Engineer: The target is a histidine triad nucleotide-binding protein from the Parcubacteria group.

Target sequence: MTQPDPACLFCRIVAGEIPSTPVYRDTQLYVFPDVHPRAPVHLLIVPIEHLLPSIAEMSEKHIGLVGQMVYRAKLLAEEQGIAADGYRLVFNVRQHGGQEVDHVHLHLLGGQPLGRLG

Starting minibinder: HYRRLSKEKFEKALKLLKEEYKKEKSLKKKFGEKLLIAIVVSIGYGIDAKEAYEAFIEHKKIKDEKDKKGLKKLINIAEEFFKKQ

Analyst: Every structure and binding outcome discussed here is computed, not measured.

Engineer: What does R4Y+I37T+A55S do to the binder?

Analyst: It is predicted to bind more weakly. R4, in the binder's opening loop, forms a salt bridge with target D102, hydrogen bonds to the Q99 backbone and lies against E100. Tyrosine only grazes E100 and D102. In helix 3, T37 gives up isoleucine's contact with target P6, while S55 in helix 4 still meets P19. Losing the charge pair is a plausible cause, though not isolated.

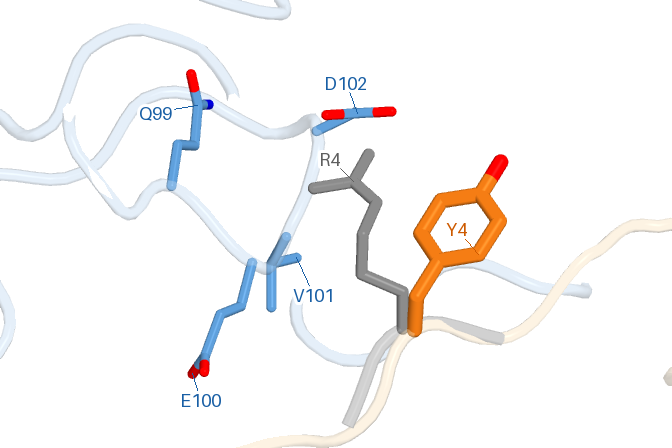
R4Y beside target Q99, E100, V101 and D102, with the old side chain gray, the new one orange and target residues blue. These views use one predicted model apiece and draw its polar contacts as dashes; the text counts only contacts that most of the models share.

Engineer: And R4S+I37Q+V41F?

Analyst: A large predicted loss, with no reliable placement on the target. In the reference, still the starting design, V41 of helix 3 nestles among target A7, L9, R12 and I18. Phenylalanine may be too big there, but the arginine at 4 and isoleucine at 37 are gone too.

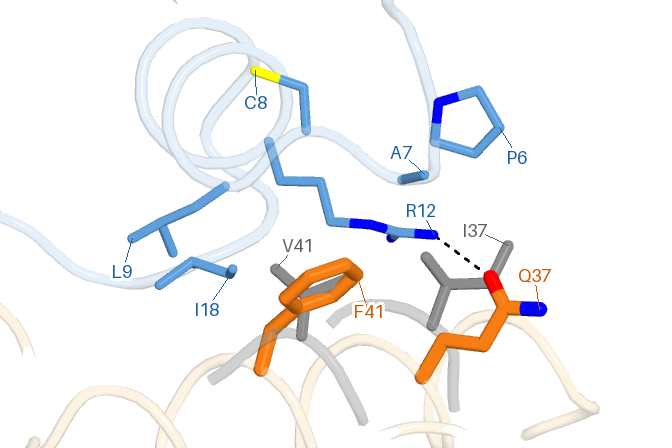
V41F and I37Q near target P6, A7, C8, L9, R12 and I18.

Engineer: How does Y2E+I37Y+H59K fare?

Analyst: Predicted binding is greatly reduced, and the docking is uncertain. Binder Y2 normally covers target L9, F10, V35 and V101, a hydrophobic patch ill suited to glutamate. H59, in helix 4, rests on target P19 and hydrogen bonds to the G16 backbone. Either substitution could matter, as could the larger ring at 37.

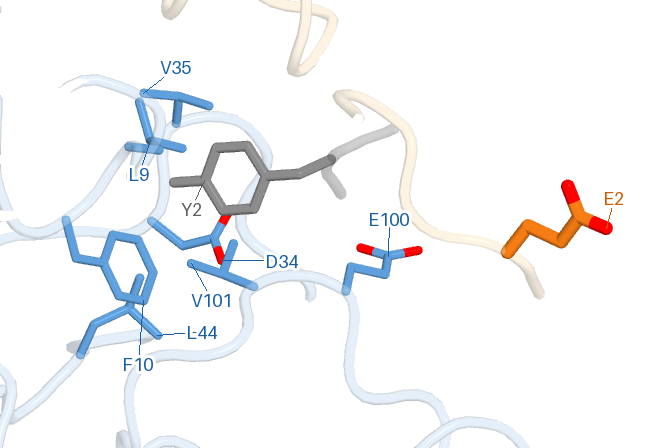
Y2E, with the variant laid onto the reference pose, near target L9, F10, V35, E100 and V101.

Engineer: What about L5Q+A38G+F56M?

Analyst: This is expected to be a much weaker binder, without a dependable pose. Binder L5 only brushes target A7, and A38 brushes E17 and I18, whereas F56 sits against P19. Methionine removes a ring that suits proline, and glycine could loosen helix 3, but I cannot separate the effects.

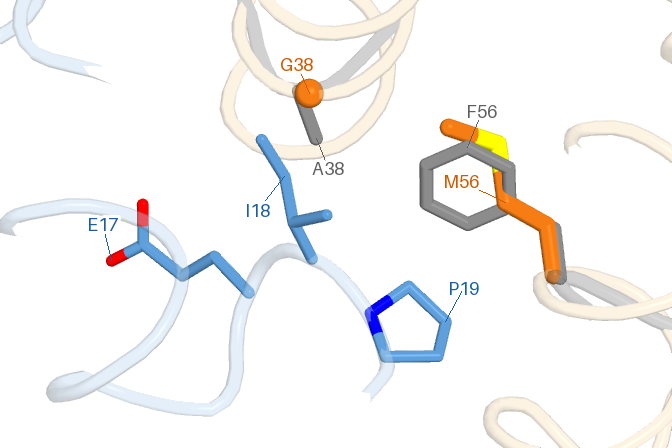
F56M and A38G, with the variant laid onto the reference pose, near target E17, I18 and P19.

Engineer: K34Y alone?

Analyst: The predicted effect is strongly negative. K34, in helix 3, lies against target E17, and with tyrosine the complex has no trustworthy arrangement. A flexible, positive side chain probably suits that glutamate better than a bulky ring, although no salt bridge is evident.

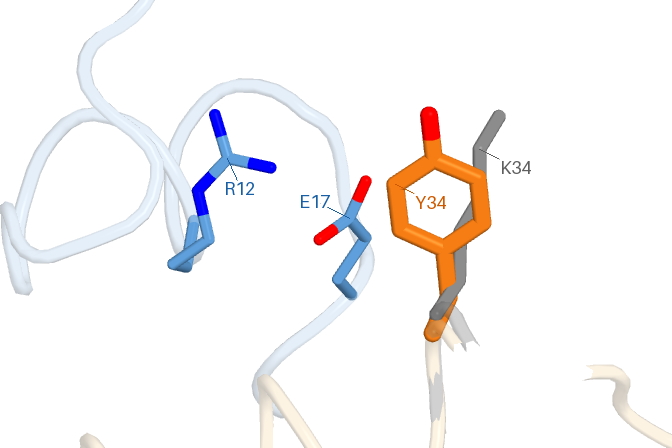
K34Y near target R12 and E17.

Engineer: And K60Y?

Analyst: It is predicted to bind more tightly and becomes the reference. K60, in helix 4, hardly reaches target G16 and E17, whereas Y60 hydrogen bonds to the E17 backbone. Binder A38 also settles against E17, while I37 eases away from P6. The new bond plausibly secures this edge of the interface.

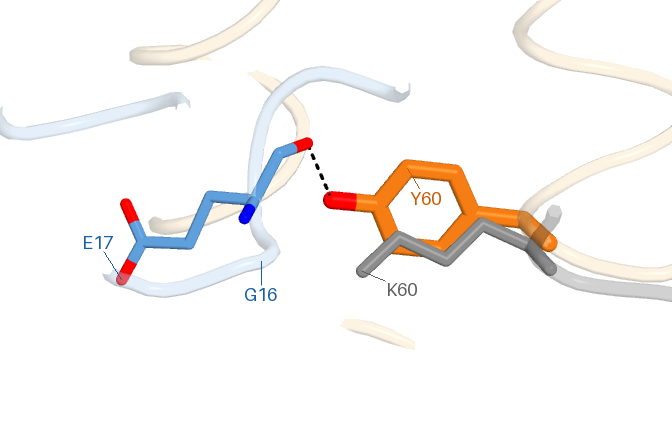
K60Y near target G16 and E17.

Engineer: What happens with H59K on that background?

Analyst: Predicted binding is sharply reduced. Lysine still touches target G16 and P19, but histidine's hydrogen bond to the G16 backbone disappears. This suggests the position needs a well-placed polar ring, and mere contact is not enough.

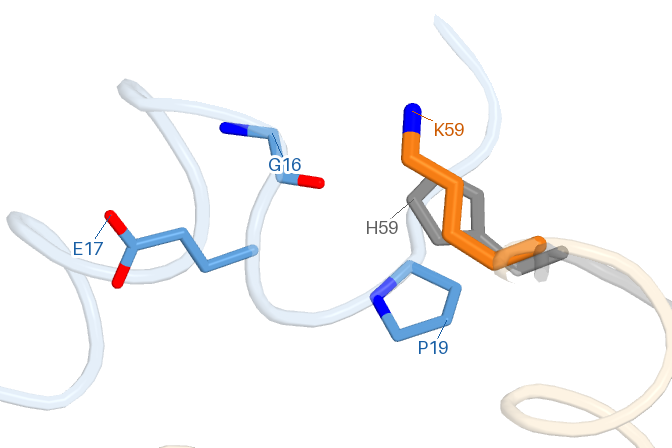
H59K near target G16, E17 and P19.

Engineer: Next, R4F+Y45Q+F56I?

Analyst: It is expected to bind far more weakly, and no convincing pose emerges. The variant removes the charge that pairs with target D102, the helix 3 tyrosine lying over L9 and V101, and the ring against P19. Any of these could contribute.

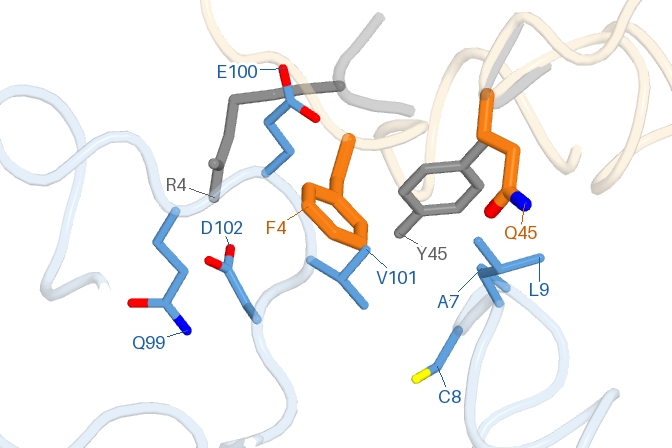
R4F and Y45Q, with the variant laid onto the reference pose, near target A7, L9, Q99, E100, V101 and D102.

Engineer: What does Y60R do?

Analyst: The predicted effect is negative. Arginine loses the hydrogen bond to the target's E17 backbone and only skims that residue. Both lysine and arginine trail tyrosine here, so reaching the backbone seems more useful than placing a positive charge near the glutamate.

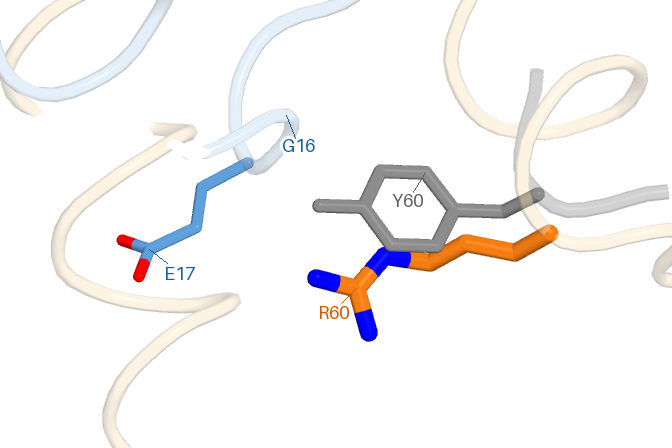
Y60R near target G16 and E17.

Engineer: And R4K+A38G+A55E?

Analyst: A large predicted loss. K4 keeps the salt bridge to target D102 but not the Q99 hydrogen bond or the E100 contact. G38 retains only a faint touch on target E17 and I18, E55 still meets P19, and binder Y45 loses V101. Arginine's broader bonding group may offer more than charge, though the other substitutions cloud that inference.

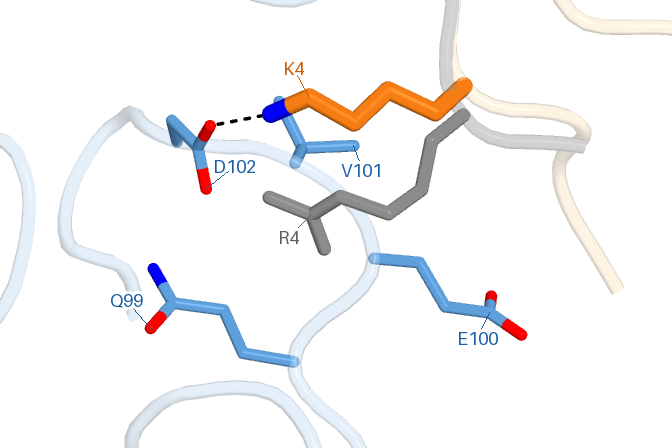
R4K near target Q99, E100, V101 and D102.

Engineer: How about Y2K+F10A+I37P?

Analyst: This is expected to be a far weaker binder. Y2 contacts target V35 and E100 in this reference; K2 keeps E100 but loses V35 and brings a positive charge near target R38. In binder helix 1, F10 covers target P6 and A7, while alanine scarcely reaches A7. P37 meets target R12, but proline may distort helix 3. Repulsion, lost packing and strain are all candidates.

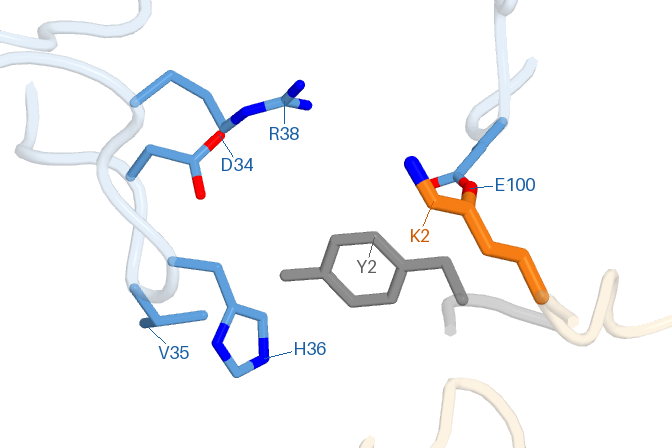
Y2K near target D34, V35, H36, R38 and E100.

Engineer: What does V41F do by itself?

Analyst: Predicted binding falls steeply, and the binder cannot be placed reliably. Valine's niche among target A7, L9, R12 and I18 probably lacks room for a ring. This substitution alone could therefore account for the earlier result with R4S+I37Q+V41F.

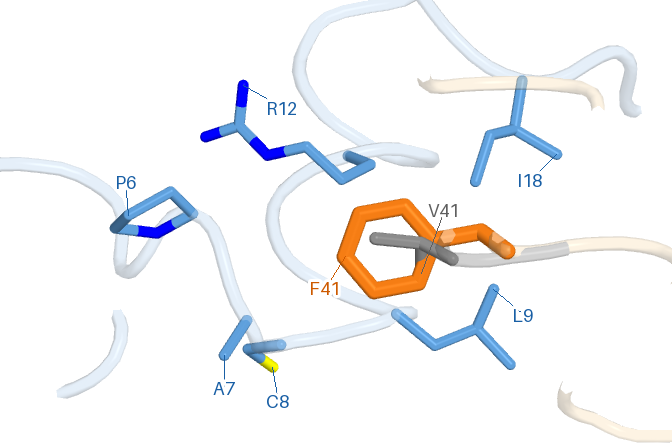
V41F near target P6, A7, C8, L9, R12 and I18.

Engineer: And A55Q?

Analyst: Predicted binding is essentially unchanged, so the reference stays. Glutamine meets target P19 as alanine does, and binder H1 picks up a hydrogen bond to target R38 without evident benefit. Position 55 appears to have room for a longer polar side chain.

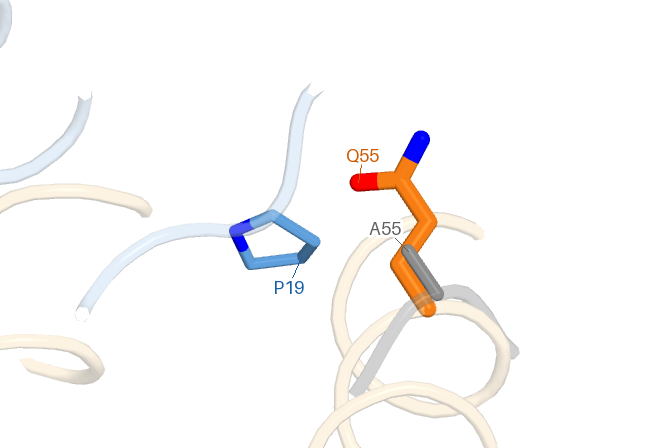
A55Q beside target P19.

Engineer: What comes of K9E+Y21W+A55S?

Analyst: Predicted binding is improved, and all three carry forward. Binder positions 9 and 21, in helix 1, have no lasting target contact before or after, and S55 keeps the contact with P19. Binder H1 gains the hydrogen bond to target R38, while Y2 loses its packing against E100. That bond also appears with A55Q, so the contacts do not explain the gain.

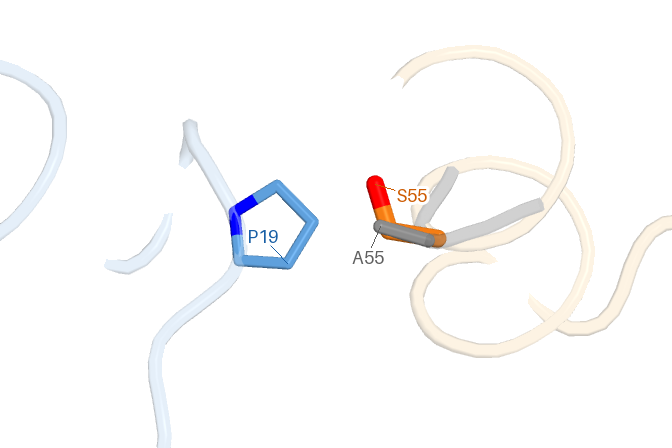
A55S beside target P19.

Engineer: Then N76K?

Analyst: The predicted effect is neutral, and it is not kept. Neither side chain at this helix 5 position engages the target. Elsewhere, binder Y2 regains target E100 and H1 loses a backbone hydrogen bond with H36, with no clear net effect.

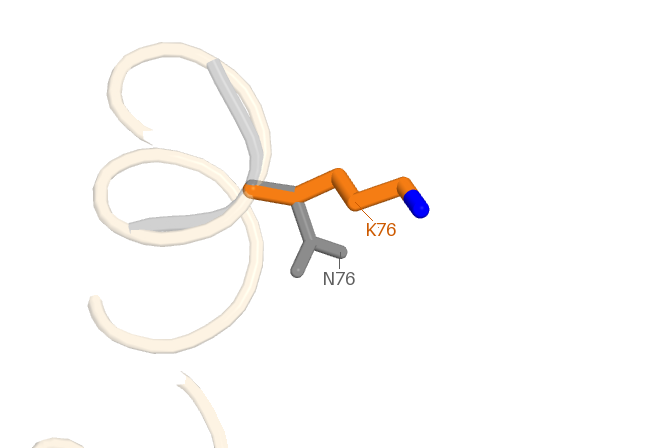
N76K, with no target residue close enough to be drawn.

Engineer: What about L5M+K28Q+K63E?

Analyst: A predicted gain, making this the new reference. In the opening loop, M5 lies against target A7, which leucine only grazes. Binder position 28 in helix 2 and position 63 in a loop stay clear of the target. Methionine's flexible reach may help, but so might the binder's lower positive charge.

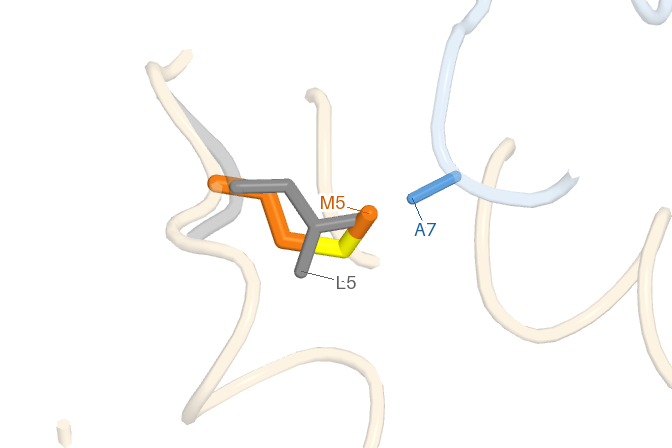
L5M beside target A7.

Engineer: And A38V?

Analyst: It is predicted to bind more weakly. Valine adds packing against target I18 to alanine's contact with E17, yet binder R4 loses its contact with E100. The branched side chain may shift the binder slightly or suit the helix less well, so extra contact need not help.

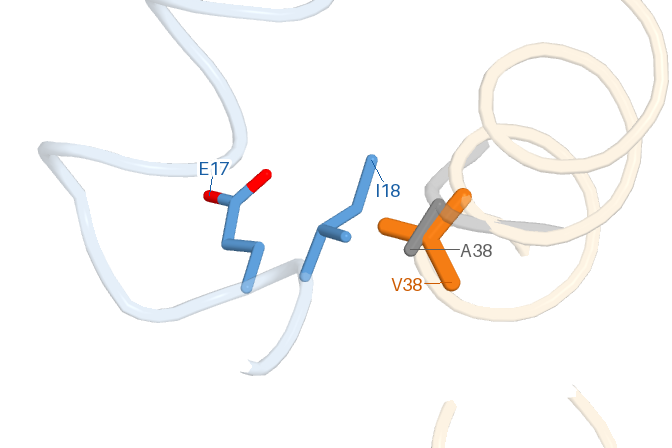
A38V near target E17 and I18.

Engineer: How does R3K+R4T+V41I fare?

Analyst: Predicted binding is much reduced. K3 loses arginine's slight touch on target E100. T4 keeps E100 but forfeits the D102 salt bridge and Q99 hydrogen bond. I41 meets the same four target residues as valine, while binder A38 loses E17 and H1 gains a hydrogen bond to E100. Position 4 is the likeliest cause, though crowding at 41 could contribute.

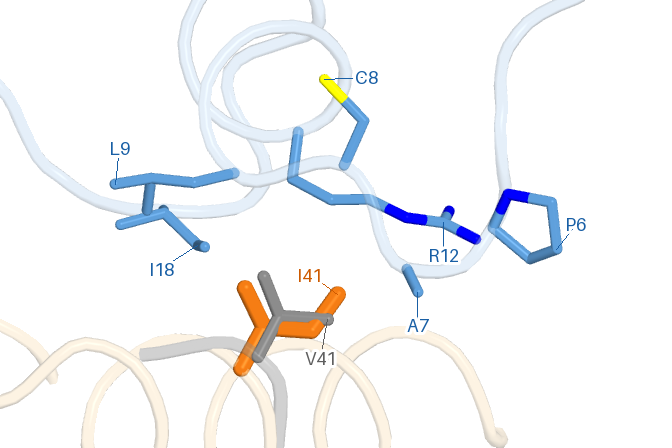
V41I near target P6, A7, C8, L9, R12 and I18.

Engineer: Which design comes out best overall?

Analyst: The one carrying L5M+K9E+Y21W+K28Q+A55S+K60Y+K63E. It is predicted to bind far more tightly than the start, with a confidently modelled interface.

Final sequence: HYRRMSKEEFEKALKLLKEEWKKEKSLQKKFGEKLLIAIVVSIGYGIDAKEAYESFIEHYKIEDEKDKKGLKKLINIAEEFFKKQ

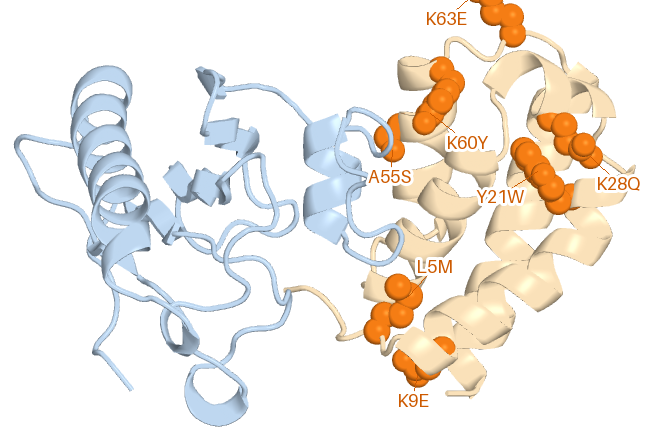
The final complex, with the target pale blue, the binder pale orange and side chains that differ from the start as orange spheres.

Engineer: What does this target want from a binder?

Analyst: Single substitutions give the firmest guidance. The predictions favor a compact hydrophobic residue at binder 41, among target A7, L9, R12 and I18, and alanine over valine at 38. They favor lysine at 34 beside target E17, with histidine at 59 and tyrosine at 60 bonding to the G16 and E17 backbone.

Combined variants suggest, less firmly, keeping R4 for target Q99, E100 and D102, and aromatic side chains at binder 2, 10, 45 and 56 over the target's nonpolar patches. The best design also holds H1 against target H36 and R38, M5 against A7 and I37 against P6, while position 55 appears tolerant.

The predictions argue against phenylalanine at 41, tyrosine at 34 and basic replacements at 59 or 60. More tentatively, they disfavor charge at 2, glycine or proline in helix 3, and any replacement tried for R4.